# Nanobody design against a GAF domain-containing protein

The target was a GAF domain-containing protein from Thermoactinomycetaceae, possibly a single domain of it. Its site comprised an acidic helical surface with neighbouring loops and a strand.

Target sequence: MHKAELLDELRSRIGVASDRCTGNIEELYGFVCDSLYEEMPCYQSVSIYQLSKTHFIRQVHAGNETLPANIPFGEGLFSIAAVRGSMVHEYIRQQSQVFVPFYFGHHLIGQLVVVSKLQQMIDEEEVSLFCELASLFETKVNEFGAPHG

Starting nanobody: QVQLVESGGGSVQAGGSLRLSCAASGRTFSFYAMAWFRQAPGKERENVAVIGRFTGRAYYAESVKGRFTISRDNAKNTVYLQMNSLKPEDTAVYYCAAFNTGLRELPPEDEIDYWGQGTQVTVSS

Predicted starting complex, target first:
Amino acid sequence: MHKAELLDELRSRIGVASDRCTGNIEELYGFVCDSLYEEMPCYQSVSIYQLSKTHFIRQVHAGNETLPANIPFGEGLFSIAAVRGSMVHEYIRQQSQVFVPFYFGHHLIGQLVVVSKLQQMIDEEEVSLFCELASLFETKVNEFGAPHG
Amino acid sequence: QVQLVESGGGSVQAGGSLRLSCAASGRTFSFYAMAWFRQAPGKERENVAVIGRFTGRAYYAESVKGRFTISRDNAKNTVYLQMNSLKPEDTAVYYCAAFNTGLRELPPEDEIDYWGQGTQVTVSS
């Protein structure tokens, strides 16, 4: 299967899972992380971090751990993505690392983080998918209610 | 904090079928991938099947492919192993296991977070 077809299949499956998600966004986060990890062998880890008062906390993770479960605010690429309000993609220690923040209004909800295996690159089509998934998360959080922001 | 209890073990003649069940206690069953391991007398424990926590993807040991089917019912907090075309070589204590990550393959034993007590399966010739 060509990569473009694989990415389209992922979009379709995740879209169906999103439509069936009725109130537990963490199950959607889990489905997304597992789907990306299972279908893309070049990814070492796929995670979603959510905010606490002082840290980004890894809530869902698929694959082998490459980044800490708790990241203080102000550190590293997590803070750069949060401040910019946009995706950050860097190649560090022979791994592509992609950080995609997602929001409810001006309130940061979390970040989707994808880390490649050694000497593997994550390309623009894959990053585009991650950004689309972040937008989907923003939409679903809005659908679940105003109290969650 | 997950407790796992297997059931459905027993004796059956070769060619027969058994269905194992594993009831999980705990509020977050859907966040665990579930696996079946077995240990035959005098052998090391081996993974025979695993099912993903969210996607439902399953993987099997080569020795059981086409004969065993793993499935899960999150509403009942239960994982199943349907074992068909049983052989004397399938005789073992079968263990339910749970772990909290995505998967691309059968997990090694050291990735398992929780184990059941085991249930005996005996296949006579």

All structures and binding outcomes here were computed, and none was tested experimentally. Numbering is sequential along each chain and follows no antibody scheme.

Initially, the binder's CDR2 lay against the target's helix, while CDR3 hydrogen-bonded to the target's backbone. Each trial was compared with the reference, the best design up to that point.

## Trial 1: T55Q and R104Y

With T55Q and R104Y, the binder was predicted to grip the target far worse. In the reference, Thr55 hydrogen-bonded to target Glu38, and Arg104 to the backbone of target Tyr37, Met40 and Tyr43. The variant could not be placed reliably, perhaps because tyrosine cannot reproduce arginine's spread of hydrogen-bond donors.

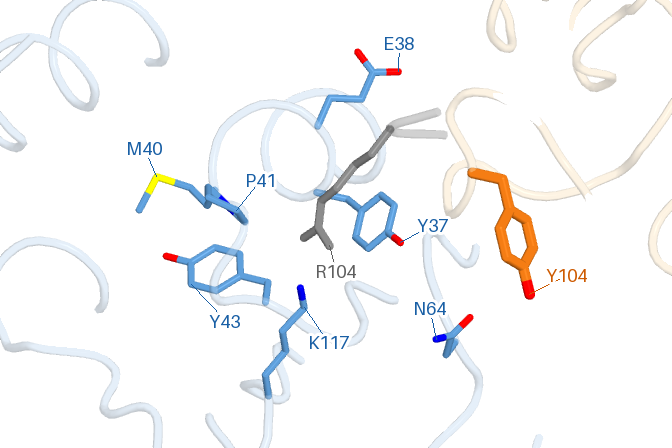
R104Y overlaid on the reference pose near target Tyr37, Met40 and Tyr43, with the old side chain gray, the new one orange and target residues blue. Here and below, any dashes link polar atoms that lie close in one sampled model; the text follows the consensus of the predictions, so the two can differ.

## Trial 2: T101N, G102A and L103P

With T101N, G102A and L103P in place, predicted binding rose, and this became the reference. Asn101 kept the hydrogen bond to target Gly63's backbone and added packing there. Ala102 rested against target Asp34 and Tyr37, which glycine had only grazed, while Pro103 made little contact. Binder Arg104 gained a bond to target Pro41's backbone, though binder Phe31 lost its packing. A snugger CDR3 may explain the gain.

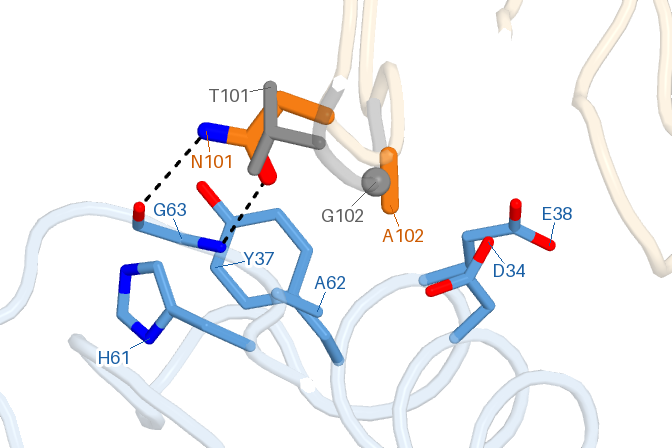
G102A and T101N beside target Asp34, Tyr37 and Gly63.

## Trial 3: R53T and T55L

Once R53T and T55L were made, modelled recognition deteriorated sharply, leaving no dependable pose. Arg53 had formed a salt bridge with target Asp34 and a hydrogen bond to target His61's backbone. Threonine lacks that charge and reach, and leucine cannot replace Thr55's hydrogen bond, so either edit could have been responsible.

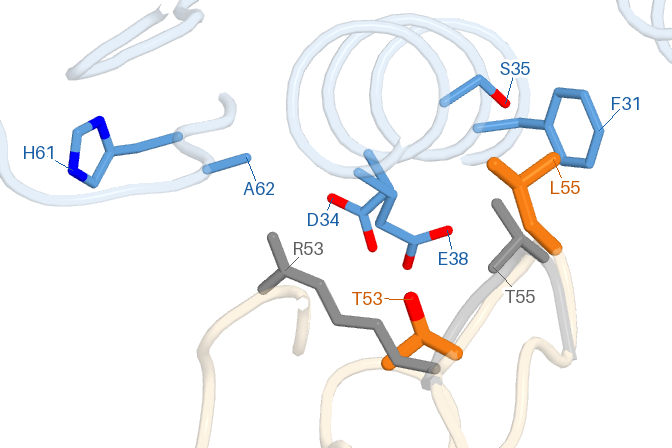
R53T and T55L overlaid on the reference pose near target Asp34, Glu38 and His61.

## Trial 4: S30T and T55S

For S30T and T55S, the computed call was worse. Binder position 30 only brushed target Glu27, before and after. Ser55 kept the hydrogen bond to target Glu38 but lost threonine's packing against target Phe31, Asp34, Ser35 and Glu38, suggesting that the methyl group mattered. Binder Arg57 also stopped packing against Glu38.

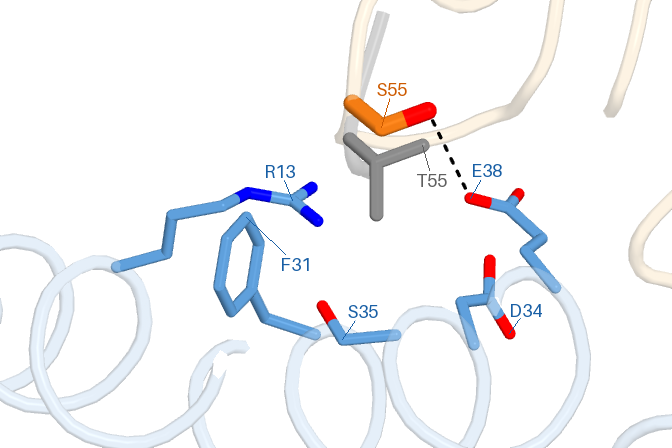
T55S beside target Phe31, Asp34, Ser35 and Glu38.

## Trial 5: F54S and N101Y

With F54S and N101Y, the expected grip was far worse, and no trustworthy arrangement emerged. Phe54 had covered target Gly30, Phe31 and Asp34, while Asn101 had bonded to target Gly63. Removing one ring may have cost packing, and adding another may have crowded CDR3.

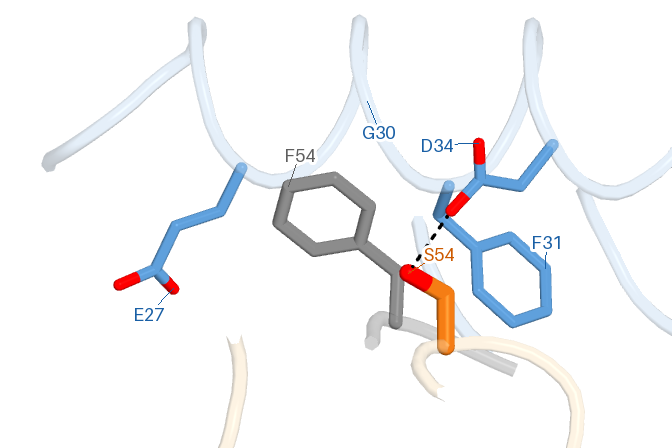
F54S beside target Gly30, Phe31 and Asp34.

## Trial 6: F54S and R104K

With F54S and R104K in place, predicted binding fell steeply. Ser54 gained a hydrogen bond to target Asp34 but left Gly30 uncovered. Lys104 still bonded to the backbone of target Tyr37 and Met40, but no longer to Pro41 or Tyr43, suggesting that charge alone could not substitute for arginine's branched head. Binder Thr55 and Arg57 also lost some packing.

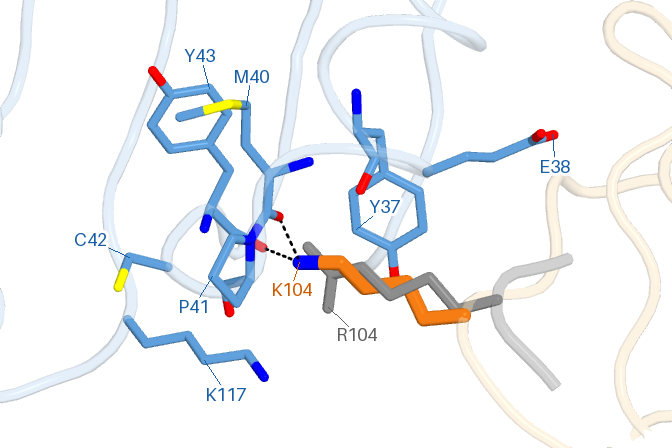
R104K beside target Tyr37, Met40, Pro41 and Tyr43.

## Trial 7: T55S, A102I and R104Y

Once T55S, A102I and R104Y were made, predicted recognition deteriorated greatly. Without a reliable pose, the new contacts were unknown. Losing Thr55's methyl and Arg104's bonds to the target backbone were plausible costs, as was added bulk where Ala102 had met target Asp34 and Tyr37.

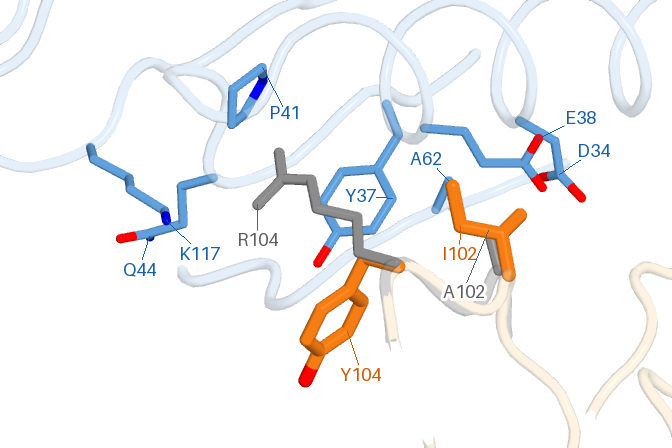
R104Y and A102I overlaid on the reference pose near target Asp34, Tyr37 and Pro41.

## Trial 8: F31N, R53N and T55V

For F31N, R53N and T55V, the computed call was far worse, with the binder's placement uncertain. Binder Phe31 had scarcely reached target Glu26, so the other edits seemed likelier causes. Asparagine cannot form Arg53's salt bridge to target Asp34, and valine mimics threonine's shape without the hydroxyl that bonded to target Glu38.

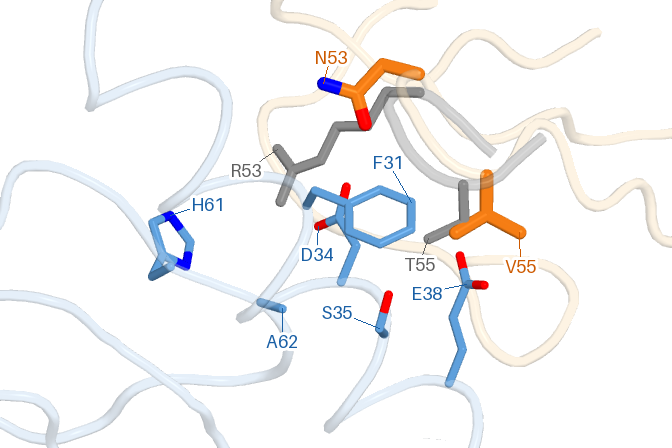
T55V and R53N beside target Asp34, Glu38 and His61.

## Trial 9: T55R, N101V and R104N

With T55R, N101V and R104N, the binder was predicted to hold the target far less well, and found no convincing position. All three original side chains had hydrogen-bonded to the target. Arginine may have been too large for Thr55's place, and asparagine too short for Arg104's, while valine has no polar group.

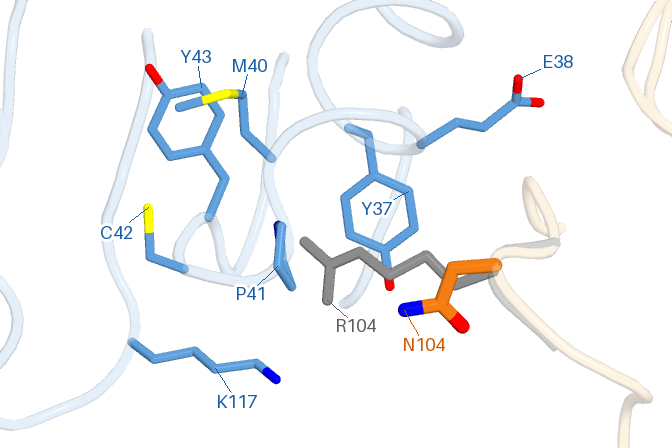
R104N overlaid on the reference pose near target Tyr37, Met40 and Tyr43.

## Trial 10: T55G and A102S

With T55G and A102S in place, modelled binding dropped sharply, and the pose was unresolved. Glycine removed the side chain that had nestled against the target helix and bonded to its Glu38. Serine added polarity where Ala102 had touched target Asp34 and Tyr37, possibly a further cost.

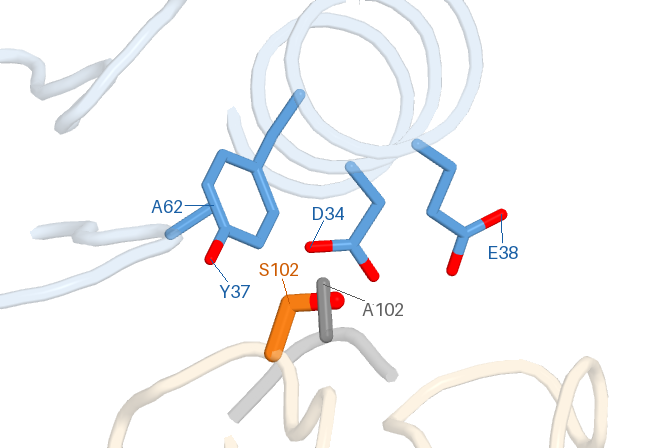
A102S beside target Asp34, Tyr37, Glu38 and Ala62.

## Trial 11: F54Y and R104Y

Once F54Y and R104Y were made, expected recognition deteriorated severely. Tyr54 preserved phenylalanine's contacts, and binder Arg57 gained a bond to target Glu38's backbone. Tyr104, however, kept only the packing against target Tyr37. The loss of all Arg104's hydrogen bonds to the target backbone was the likeliest explanation.

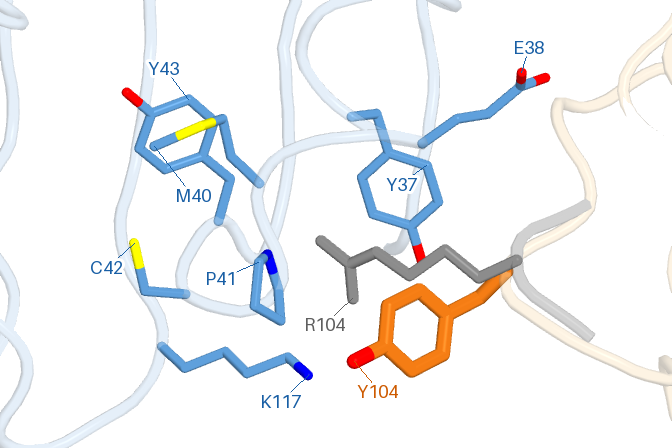
R104Y beside target Tyr37, Met40, Pro41 and Tyr43.

## Trial 12: A58I and D110S

For A58I and D110S, the computed call was better, and both were carried forward. Neither position touched the target consistently, before or after, and binder Phe54 lost its packing against target Asp34. The contacts did not explain the improvement.

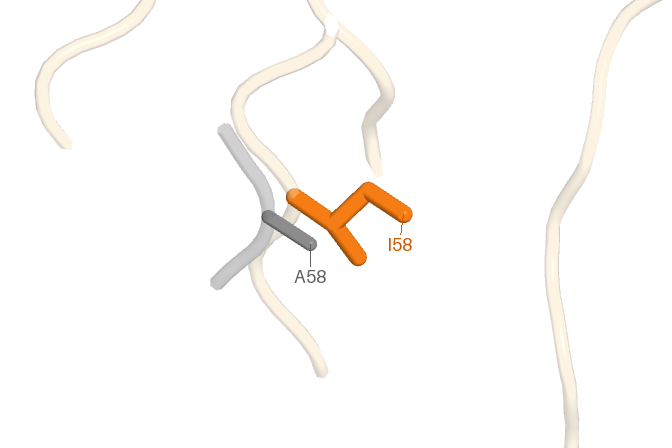
A58I, with no target residue close enough to be drawn.

## Trial 13: R53F, F54Y and R104M

With R53F, F54Y and R104M, the predicted grip was far worse, and no credible pose remained. Tyr54 retained an aromatic ring, but both arginines became nonpolar. This probably cost the salt bridge to target Asp34 and the backbone bonds around target Met40.

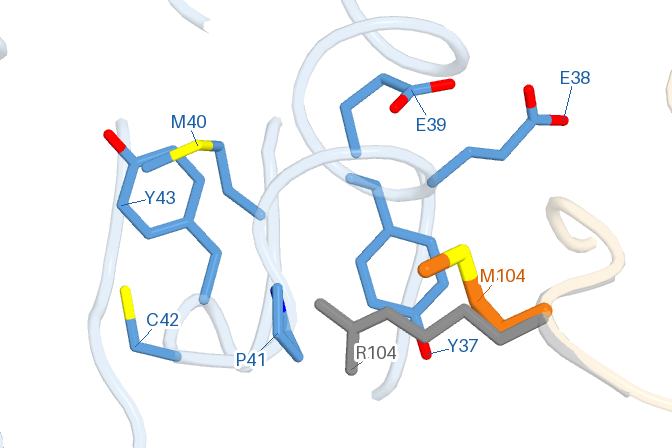
R104M overlaid on the reference pose near target Tyr37, Met40 and Pro41.

## Trial 14: A33S and P103I

With A33S and P103I in place, predicted binding rose, giving a new reference. Binder position 33 made no lasting contact either way. Pro103 had only skimmed target Glu38, whereas Ile103 hydrogen-bonded to it through its own backbone, plausibly using the amide hydrogen that proline lacks. Binder Arg57 and Ala102 also gained contacts with Glu38, and binder Phe31 packed against target Glu27.

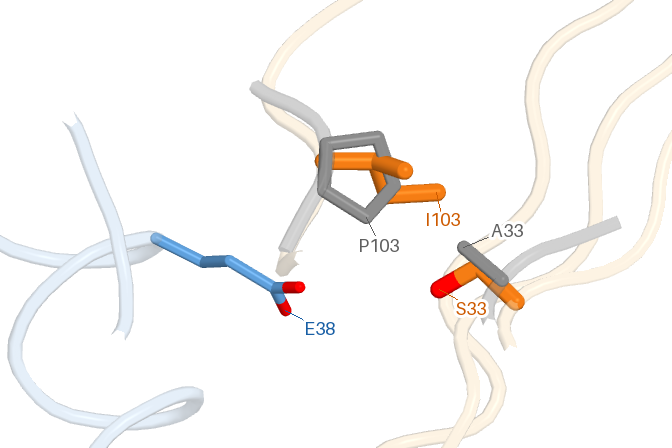
P103I and A33S, shown with target Glu38.

## Trial 15: S30R, R53H and A102L

Once S30R, R53H and A102L were made, modelled recognition deteriorated heavily, with no reliable placement. Ser30 had hydrogen-bonded to target Glu27, and Arg53 had paired with target Asp34, a role ill suited to the shorter, mostly neutral histidine. Leucine may also have fitted Ala102's niche poorly.

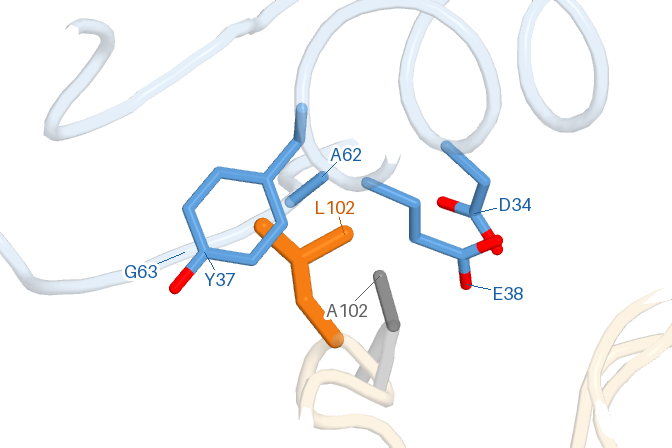
A102L overlaid on the reference pose near target Asp34, Tyr37 and Ala62.

## Trial 16: F54Y and A102I

For F54Y and A102I, the computed call was far worse. Both kept their packing partners, with Tyr54 adding target Glu27 and Ile102 a backbone bond to target Gly63. However, binder Arg57 and Ile103 lost their hydrogen bonds to target Glu38, and binder Phe31 came off target Glu26. The extra bulk may have displaced neighbouring contacts.

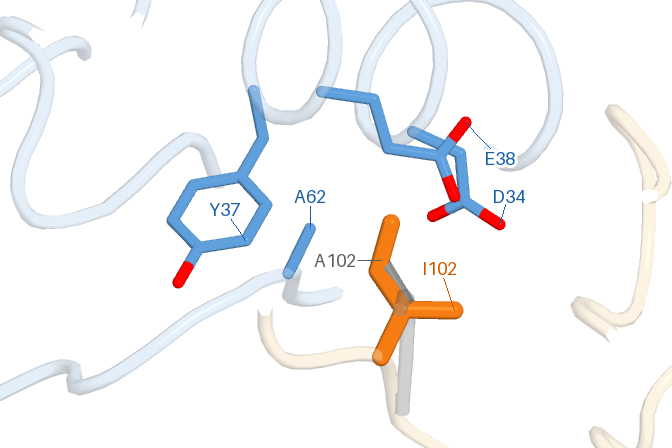
A102I beside target Asp34, Tyr37, Glu38 and Ala62.

## Final design and target preferences

The best design came from trial 14 and carried A33S, A58I, T101N, G102A, L103I (by way of proline) and D110S. It was predicted to bind far better than the start, with a confidently modelled interface.

Final sequence: QVQLVESGGGSVQAGGSLRLSCAASGRTFSFYSMAWFRQAPGKERENVAVIGRFTGRIYYAESVKGRFTISRDNAKNTVYLQMNSLKPEDTAVYYCAAFNNAIRELPPESEIDYWGQGTQVTVSS

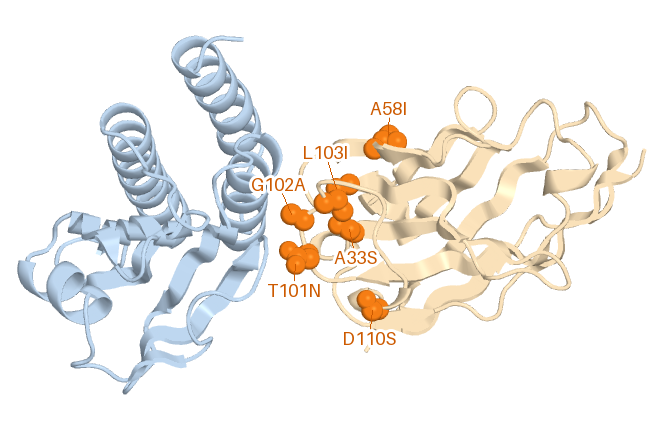
The final complex, with the target pale blue, the binder pale orange and side chains that differ from the start as orange spheres.

No edit was tested alone, so the preferences at each position are inferences. The predictions favored arginine at binder position 53, to pair with target Asp34, and at 104, to bond to the backbone of target Tyr37, Met40 and Tyr43. Along the helix, they favored Phe54's ring over target Gly30 and Phe31, Thr55's methyl and hydroxyl together, and Arg57's charge opposite target Glu39, although Arg57 was never varied. In CDR3, they favored polar Asn101 beside target Gly63, small Ala102, and a backbone amide at 103 free to bond to target Glu38.

They argued against replacing Arg53 or Arg104, even with lysine at 104, against altering Phe54 or Thr55, and against enlarging position 102 beyond alanine.